User: The target is an SGNH/GDSL hydrolase family protein from Pseudomonas, and the binder is a 63-residue minibinder.
Target sequence: MKIIIIALSLTLSFGAQAAQKTWIVIGDSIMSSVPQGQVKDHVLHLIAAERNVIFKNISSPGTALGATNSTGFNKAATNEIMATLGGMFSAYDGIIVQAGTNDYGRGIPWENMVVSMYRILNHARAMNKKVLVLDPIWRAGEDIPNSIGLTLNTYRYLQFLVCTYYYPDICKFAHRSNTVMGTAAGAAMYDSNEVAVGGQLHPNAMGHRKLADWIEKEAAAVGYF
Starting binder, the first reference: MSPWEEQAERLAARLEDAGDFDGPEDREPVELLALAVEYAKRGELPKDRDEIIAFLRERRRER

Structure prediction before any mutation:
């Protein structure tokens, strides 16, 4: 009797391990680029090696959420993203949104980015899926007003407000204050050619490690993965 | 109507047309977003994110 009770308790403890998760990644070159061509150093590879999660990375270079069309490096009109999500039906548990840097850099109207955020979040809510929105990390020149007079911080504030205020039930906002990559303190963790000219935009291998640490902590805090 | 109120109304209309807005009867969310842009252009948004929503709500009430 005693031995059976102890064995049952251990079995129940081990049986509570989380099932493997599948997460879609909507992002730009920060999520799509492989640092120095080394997949082992990529942020999503690092997370998947350490957490019970598989990523479907549909990120592409130049993605701006508010872009109304796609061109070579400037992809992800929201219609293309929504068509991809629709084709997956329920075959995923959540979505990471890593965007806004190119909305800023390309001078995309802020209203366009907001509408795209609503479309993604409403789809996730309708499908009973979770969302992790990554605060846009630091980039060189982020405080210079773009062609429509906005800085990167304006695009950050809008993503924060939409996620936190409108979609608190399904949306976790990963604050840049929780990573060195969120400020100029992380400036050395970018592509060496960019560091050399003060044009930091794309994380290097160490930057990818810092992003992985950050994303893992933010996701774990709310039971995502 | 003020410029940010006009932006908020246009945003609400776009969200309703897309089928992505859960209720047009409460305009606060679209108005806070438009106010955030207005005060960001002025350099007047609080640096602390925990203060931004309360700041915007207060400014919305003053209008």
């Amino acid at each position: 009797m005693k031995i059976i009770i102890i064995a049952l308790s251990l079995t129940l403890s081990f049986g509570a391990q989380a099932a493997q998760k599948t997460w879609i990644v909507i992002g730009d070159s920060i999520m799509s680029s492989v640092p120095q061509g080394q997949v082992k150093d990529h942020v999503l590879h690092l997370i998947a090696a350490e957490r019970n999660v598989i990523f479907k990375n549909i990120s592409s270079p130049g993605t701006a959420l508010g872009a109304t069309n796609s061109t070579g490096f400037n992809k992800a009109a929201t219609n293309e993203i929504m068509a991809t999500l629709g084709g997956m039906f329920s075959a995923y548990d959540g979505i990471i949104v890593q965007a806004g840097t190119n909305d800023y850099g390309r001078g995309i109207p802020w209203e366009n980015m907001v509408v795209s955020m609503y479309r993604i979040l409403n789809h996730a809510r309708a499908m009973n899926k979770k969302v992790l929105v990554l605060d846009p990390i630091w980039r060189a020149g982020e405080d210079i007003p773009n062609s429509i007079g906005l800085t990167l911080n304006t695009y950050r504030y809008l993503q924060f407000l939409v996620c936190t205020y409108y979609y608190p039930d399904i949306c976790k906002f990963a604050h840049r204050s929780n990573t060195v990559m969120g400020t100029a303190a992380g400036a050395a963790m970018y592509d060496s050619n960019e560091v050399a000219v003060g044009g930091q935009l794309h994380p290097n291998a160490m930057g990818h490690r810092k992003l992985a640490d950050w994303i893992e902590k933010e996701a774990a805090a709310v039971g995502y993965f | 109507m003020s410029p940010w109120e006009e932006q908020a109304e246009r945003l609400a209309a776009r969200l309703e047309d897309a089928g992505d807005f859960d209720g047009p009867e409460d305009r606060e969310p679209v108005e806070l977003l438009a106010l955030a842009v207005e005060y960001a252009k002025r350099g007047e948004l609080p640096k602390d994110r925990d203060e931004i929503i309360a700041f915007l709500r207060e400014r919305r009430r003053e209008r």
The structures and the outcomes here are all computed, with each change in binding judged from a structure prediction model's confidence in the interface and not from a lab measurement. The first replacement is Val37Phe, in the middle of the binder's helix 2. What does the larger aromatic ring do there?

Model: Val37Phe is predicted to be highly damaging, so valine stays. In the reference, Val37 sits against the target's Trp110 and Leu158, two large nonpolar side chains. With phenylalanine, the model no longer places the binder with any confidence, so there are no new contacts to read. A likely reason is size: the ring may be too big for the space that valine fills.

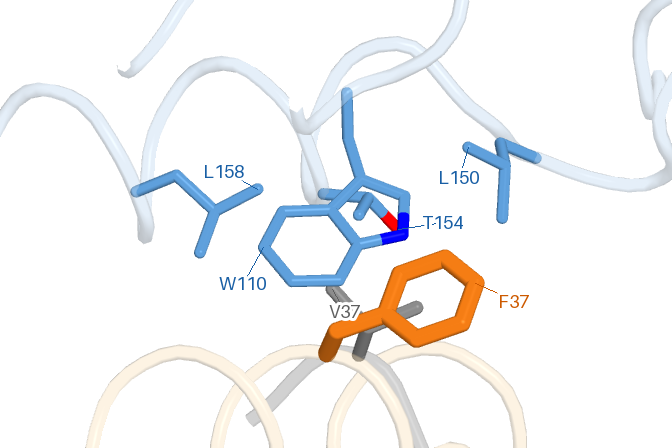
Close-up of Val37Phe, with the old side chain in gray, the new one in orange and the target's Trp110, Leu150, Thr154 and Leu158 in blue. Throughout, dashed lines are the polar contacts of just the one model drawn; some don't hold up in repeat predictions, and the text doesn't count them.

User: Next is Glu28Tyr, near the start of helix 2. It swaps a negative charge for an aromatic ring that still carries a hydroxyl.

Model: This one ranks far lower than the reference, and Glu28 is kept. The glutamate hydrogen-bonds to the target's Tyr165. The tyrosine variant has no reliable predicted placement, so whether it could replace that bond can't be judged. The loss of a compact, charged partner for Tyr165 may be part of the problem.

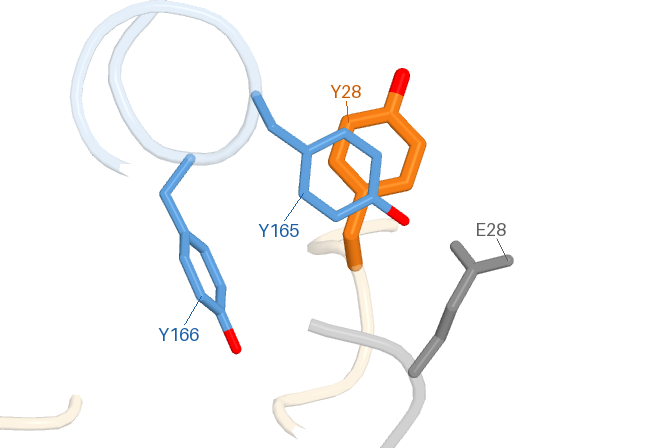
Close-up of Glu28Tyr, with the variant laid onto the earlier design's pose and the target's Tyr165 and Tyr166 drawn.

User: The third round makes two replacements at once: Leu11Lys + Pro29Met. Position 11 is in helix 1, and position 29 is in helix 2.

Model: Together they are expected to reduce affinity, and neither is carried forward. Leu11 touches the target's Trp110 and Val114; Lys11 keeps only Trp110. Met29 does more than Pro29 did, touching Tyr118 as well as Tyr166 and adding a backbone hydrogen bond to Tyr166. Elsewhere, the binder's Gln7 loses its contacts with Trp110 and Glu111, and Arg14 loses its hydrogen bond to Asn112. The lysine is the likelier weak point, since it puts a charge among nonpolar neighbors, but the pair was not separated.

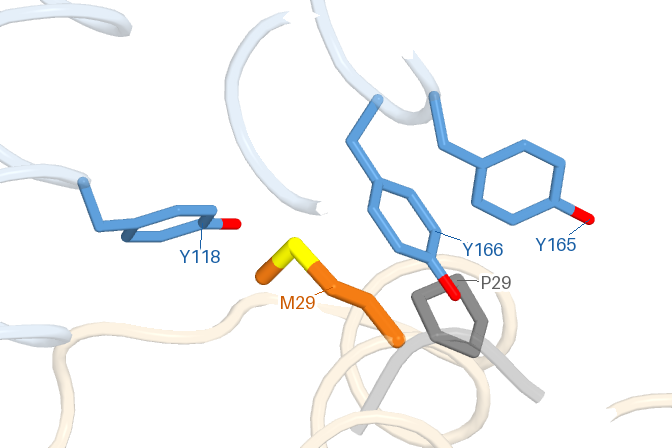
Close-up of Pro29Met, with the target's Tyr118, Tyr165 and Tyr166 drawn.

User: So the starting design is still the reference. What about Pro29Val + Val37Ile, both in helix 2?

Model: The pair is predicted to be strongly damaging, and both positions revert. Pro29 rests on the target's Tyr166, whereas Val29 makes only marginal contact with Tyr118, Leu161, Tyr165 and Tyr166. Ile37 keeps Trp110 and Leu158 and also reaches Leu150. The weak hold at position 29 may contribute, but the extra contact at 37 doesn't clear isoleucine, because the two were tested only together.

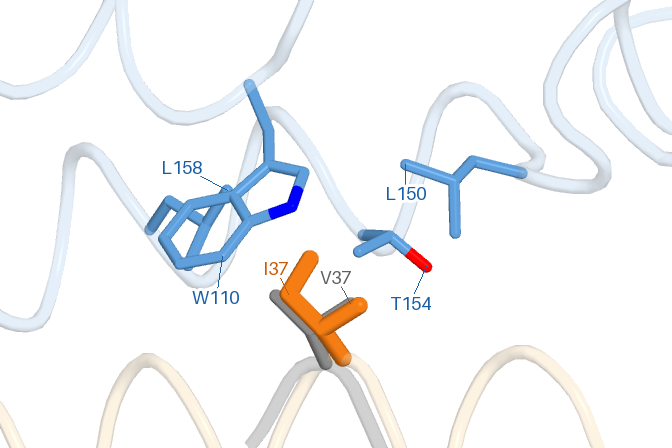
Close-up of Val37Ile, with the target's Trp110, Leu150, Thr154 and Leu158 drawn.

User: Position 28 comes up again, this time as Glu28Trp + Ile52Val. Residue 52 is in helix 3.

Model: This pair also ranks far lower, and the reference doesn't change. Trp28 still hydrogen-bonds to the target's Tyr165 and now lies against it too, while Val52 keeps Ile52's contact with Tyr157. Among the other changes, the binder's Gln7 loses its hydrogen bond to Glu111 and Arg49 loses the one to His175. Those losses look small beside the size of the drop, so the contacts don't fully explain it.

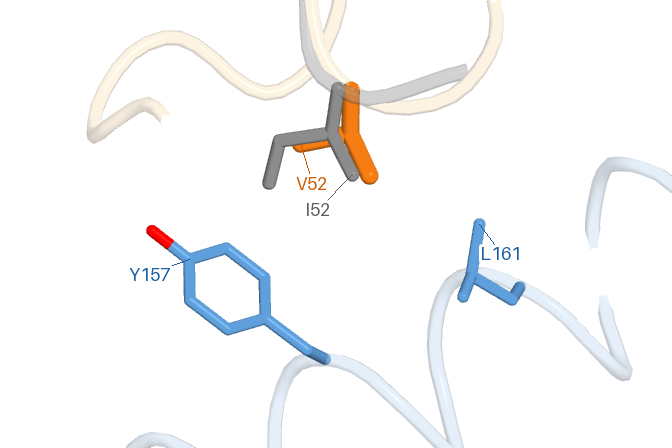
Close-up of Ile52Val, with the target's Tyr157 and Leu161 drawn.

User: Now Glu25Arg + Pro29Leu, near the start of helix 2. The first reverses a charge, and the second puts a flexible nonpolar side chain in place of proline.

Model: The pair is expected to enhance affinity, and both replacements enter the new reference. Glu25 had no steady contact with the target. Arg25's side chain hydrogen-bonds to the backbone of Tyr165 and Tyr166 and lies against Tyr166, despite sitting near a like charge on the target's Arg125. Leu29 keeps the contact with Tyr166, and the binder's Leu33 now also touches Val114. The new hydrogen bonds are a plausible source of the gain, though the share of each replacement is unknown.

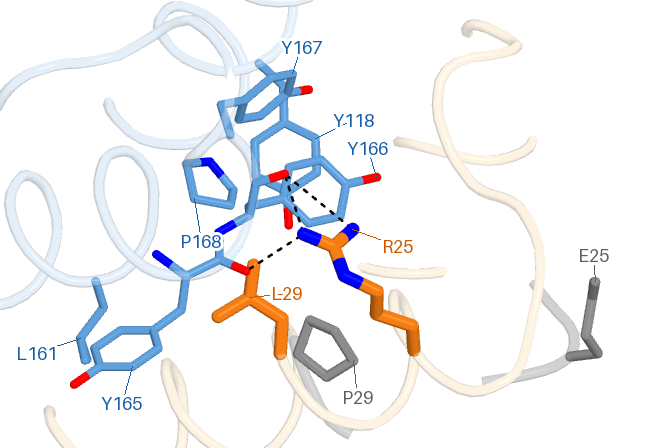
Close-up of Pro29Leu and Glu25Arg, with the target's Tyr118, Leu161, Tyr165, Tyr166, Tyr167 and Pro168 drawn.

User: With Arg25 and Leu29 in place, the next round is Leu15Val + Arg25His. Residue 15 is in helix 1.

Model: It ranks lower than the new reference, so Leu15 and Arg25 remain. Leu15 touches the target's Val115 and Tyr118; the smaller Val15 reaches only Tyr118. His25 still lies against Tyr166, but the arginine side chain's bonds to the target backbone are gone, leaving one hydrogen bond from the binder's own backbone to Tyr166. Both sites lose something, which fits the decline without showing which matters more.

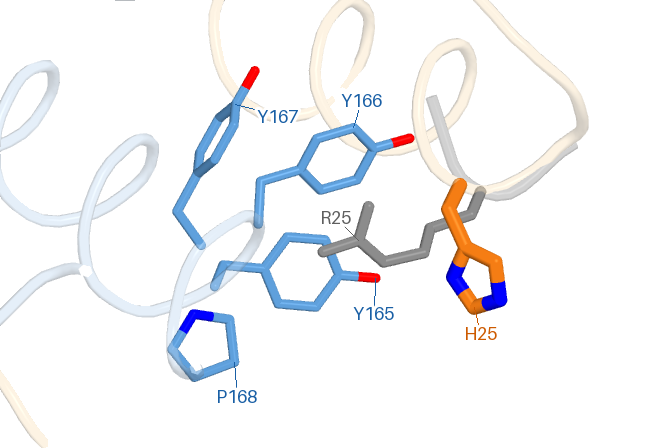
Close-up of Arg25His, with the target's Tyr165, Tyr166, Tyr167 and Pro168 drawn.

User: Position 25 is tried once more, in Ala18Tyr + Arg25Ile. Residue 18 is near the end of helix 1.

Model: The combination is predicted to be damaging, and neither replacement is kept. Tyr18 improves on Ala18's slight contact, meeting the target's Val115 and Arg119. Ile25, however, has no steady contact with the target, so everything Arg25 provided is lost. Isoleucine can't make side-chain hydrogen bonds, which probably counts against it, though Tyr18 may also play a part.

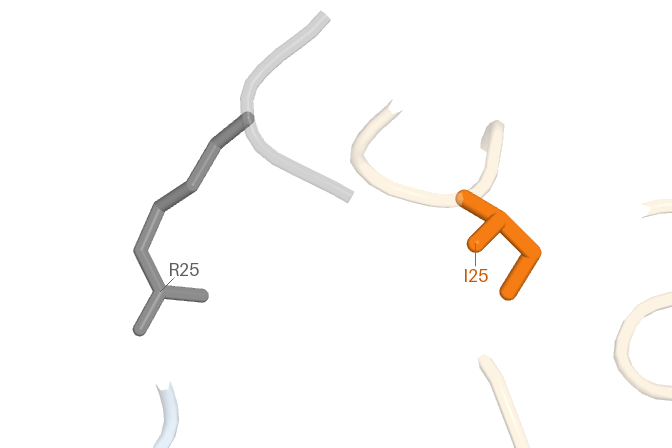
Close-up of Arg25Ile, with the old binder laid onto the new pose and no target residue close enough to be drawn.

User: What about Leu15Tyr + Leu56Met, one in helix 1 and the other in helix 3?

Model: This round ranks far lower, and both leucines stay. Leu15 fits against the target's Val115 and Tyr118, while Leu56 only grazes Leu161. The model finds no trustworthy placement for the double variant, so its contacts can't be compared. Tyrosine's bulk at position 15 is a reasonable suspect, but the result belongs to the pair.

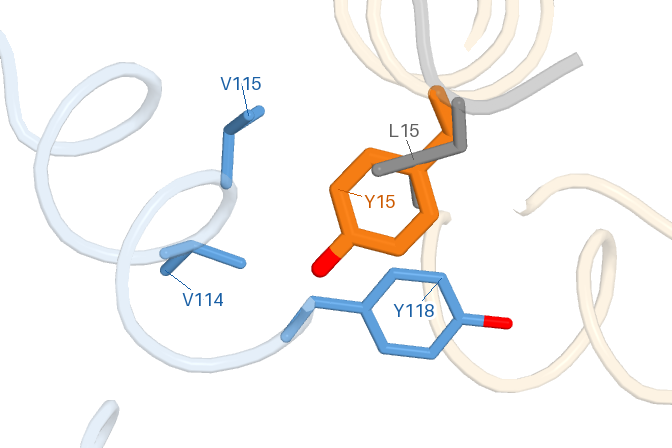
Close-up of Leu15Tyr, with the target's Val114, Val115 and Tyr118 drawn.

User: Leu11Ile is a subtler replacement in helix 1: same atoms, different branching.

Model: Even so, it is predicted to be severely damaging, and Leu11 is retained. Leucine touches the target's Trp110 and Val114. Isoleucine keeps Trp110 but trades Val114 for Glu111, and the binder's Ala34 loses its own contact with Trp110. Swapping a nonpolar neighbor for a charged one is unfavorable for a greasy side chain, though these shifts seem modest for so large a drop.

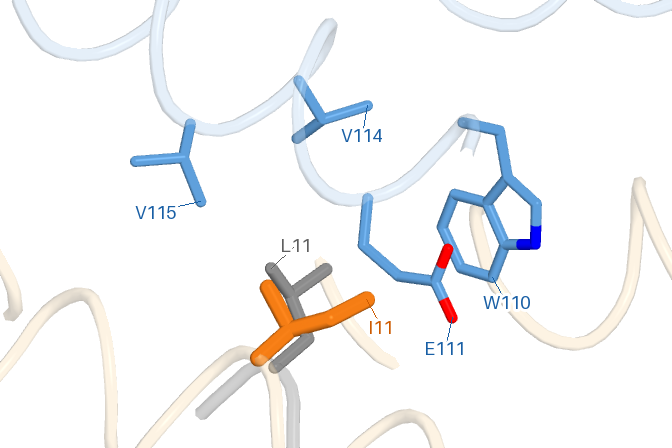
Close-up of Leu11Ile, with the target's Trp110, Glu111, Val114 and Val115 drawn.

User: Then Lys47Ser, in the loop between helices 2 and 3, which removes a long charged side chain.

Model: Lys47Ser is predicted to be tolerated, with no clear change in rank, and the reference keeps its lysine. Both residues make only fleeting contact with the target's Tyr157. With so little at stake in either form, a neutral result makes sense.

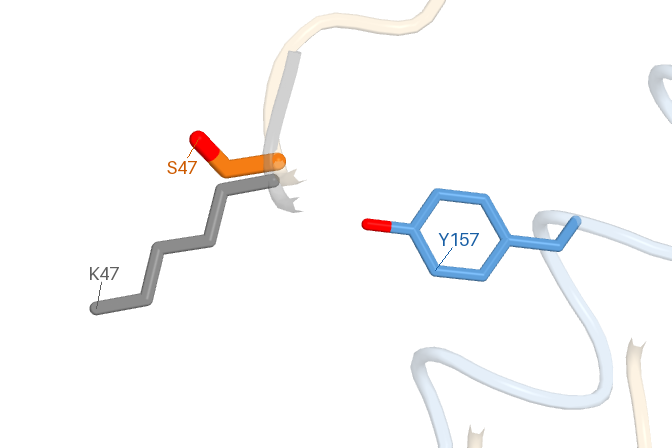
Close-up of Lys47Ser, with the target's Tyr157 drawn.

User: Arg49Tyr, at the start of helix 3, gives up a positive charge for an aromatic ring. How does that fare?

Model: It ranks higher, and Tyr49 joins Arg25 and Leu29 in the reference. Arg49 forms a salt bridge with the target's Asp135, hydrogen-bonds to His175 and touches Phe160, but it also sits near the like charge of Arg176. Tyr49 replaces the salt bridge with a hydrogen bond to Asp135 and spreads its contacts over Asp135, Tyr157, Phe160, Phe173 and His175. An aromatic side chain suits such ring-rich surroundings, which probably outweighs the lost charge pairing.

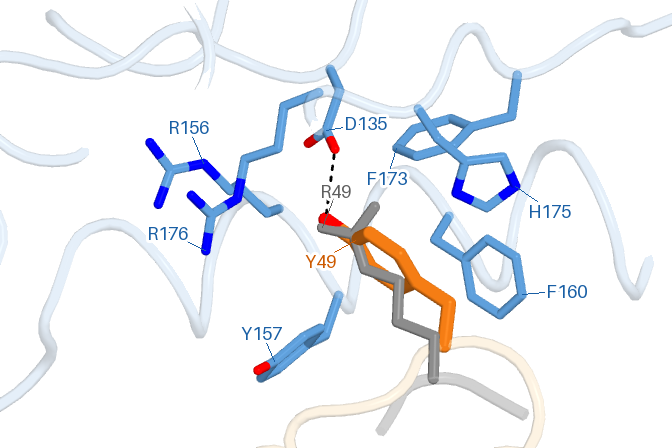
Close-up of Arg49Tyr, with the target's Asp135, Arg156, Tyr157, Phe160, Phe173, His175 and Arg176 drawn.

User: Against that updated reference, Leu45Met changes one nonpolar side chain for another in the loop before helix 3.

Model: The predictions show no meaningful difference, so Leu45 stays. Both side chains rest on the target's Tyr157. Methionine is similar in size and polarity to leucine, which likely explains why the exchange is neutral.

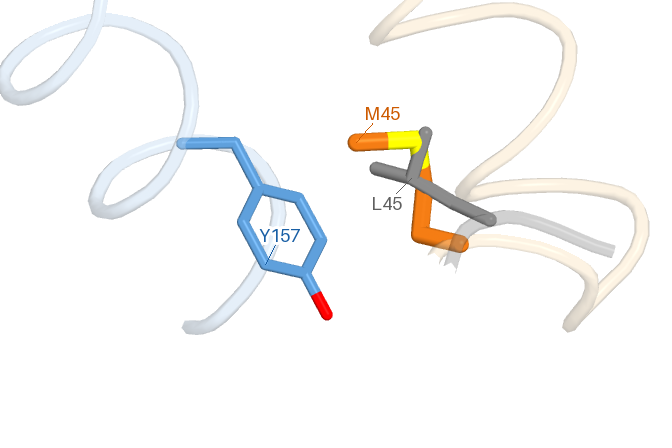
Close-up of Leu45Met, with the target's Tyr157 drawn.

User: Ile52Val now gets a round alone, in helix 3.

Model: By itself it is predicted to be tolerated, about level with the reference, which keeps Ile52. Valine holds the same contact with the target's Tyr157, and the binder's Pro46 gains a backbone hydrogen bond to that residue. This also casts light on the earlier pair: Glu28Trp becomes the likelier cause of that steep drop, although the reference has changed since then.

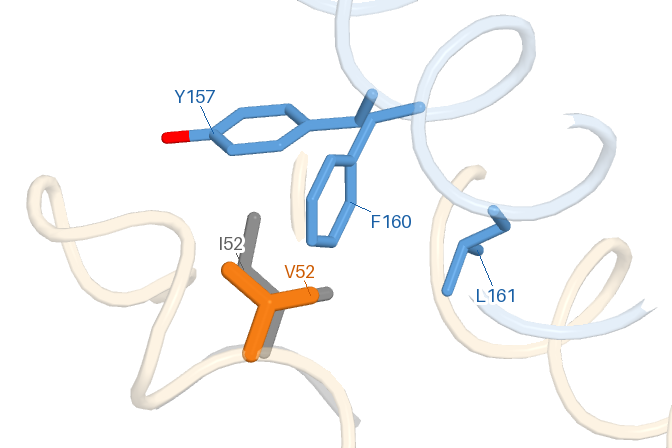
Close-up of Ile52Val, with the target's Tyr157, Phe160 and Leu161 drawn.

User: One position along is Ile53Trp, a much larger side chain facing the target from helix 3.

Model: Ile53Trp is expected to reduce affinity, so isoleucine remains. Ile53 already touches the target's Phe160, Leu161 and Tyr165. Trp53 keeps all three and adds Thr164, while the binder's Ala18 loses contact with Tyr118. The contact list alone doesn't account for the decline; the strain of fitting so bulky a side chain is one possibility.

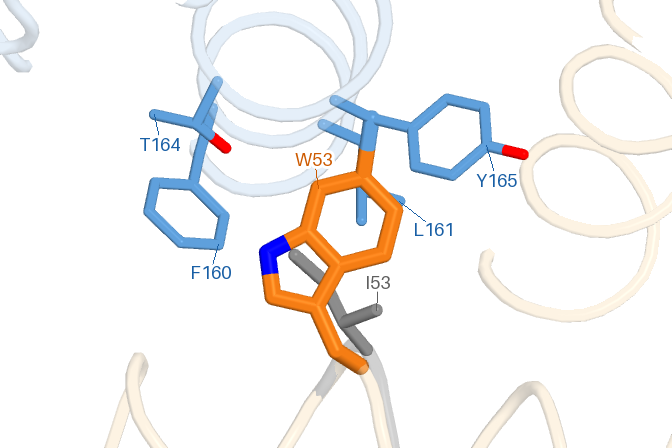
Close-up of Ile53Trp, with the target's Phe160, Leu161, Thr164 and Tyr165 drawn.

User: Next, Asp20Leu puts a nonpolar side chain in place of a negative charge in the loop after helix 1.

Model: This replacement is predicted to be advantageous, and Leu20 is carried forward. In the reference, Asp20 has only a backbone hydrogen bond to the target's Tyr118; the salt bridge to Arg119 seen in the starting design is no longer there. Leu20 gives up that bond but lies against Tyr118, Arg119 and Asn122. The binder's Leu29 also gains Tyr118 and Leu161. The added nonpolar contact is the likely benefit.

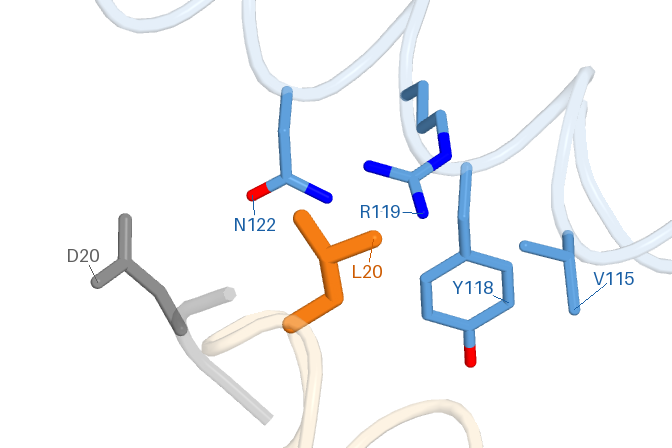
Close-up of Asp20Leu, with the target's Val115, Tyr118, Arg119 and Asn122 drawn.

User: Where does that leave the design?

Model: That was the last round, so the overall best is the starting design with Asp20Leu + Glu25Arg + Pro29Leu + Arg49Tyr. It ranks far higher than the start, and its predicted interface is confident.
Final binder: MSPWEEQAERLAARLEDAGLFDGPRDRELVELLALAVEYAKRGELPKDYDEIIAFLRERRRER

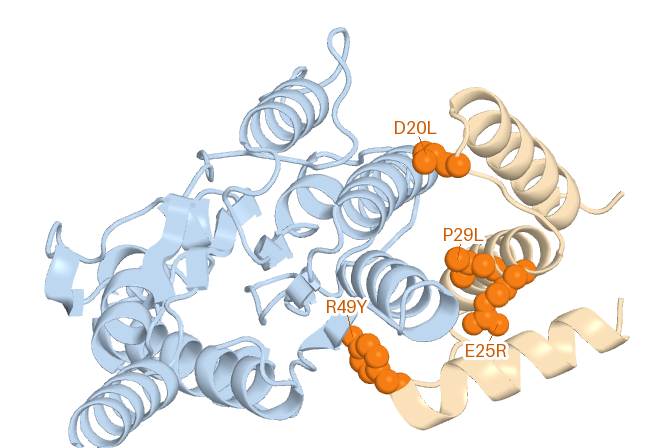
The whole final complex, with the target in pale blue, the binder in pale orange and the side chains that differ from the start shown as orange spheres.

User: What does this target want from a binder?

Model: The predictions favor a nonpolar core of fitted, medium-sized side chains. Leu11, Leu15, Leu33 and Val37 meet the target's Trp110, Val114, Val115, Tyr118 and Leu158, among others. Position 11 looks exacting, since isoleucine alone does badly there. At 37, phenylalanine alone is strongly disfavored, while isoleucine failed only alongside another replacement. Position 15 lost ground as valine and as tyrosine, both times in pairs.

Around the target's Tyr165 and Tyr166, polar groups help. Glu28 is best left alone: tyrosine failed there by itself, and tryptophan failed in a pair. Arg25 looks useful for its bonds to the target's backbone, and Leu29 for its nonpolar contact, but they arrived together and their gains can't be divided.

At the edges, a nonpolar side chain at position 20 and a tyrosine at 49 are each favored on their own evidence. Position 53 prefers isoleucine to tryptophan. Positions 45, 47 and 52 accept the mild replacements tried, so they offer some freedom for other design needs. The main things to avoid are oversized side chains in the packed core and trading away side-chain hydrogen bonds near Tyr165 and Tyr166. More contacts alone are no guarantee of a better predicted design, as Ile53Trp shows.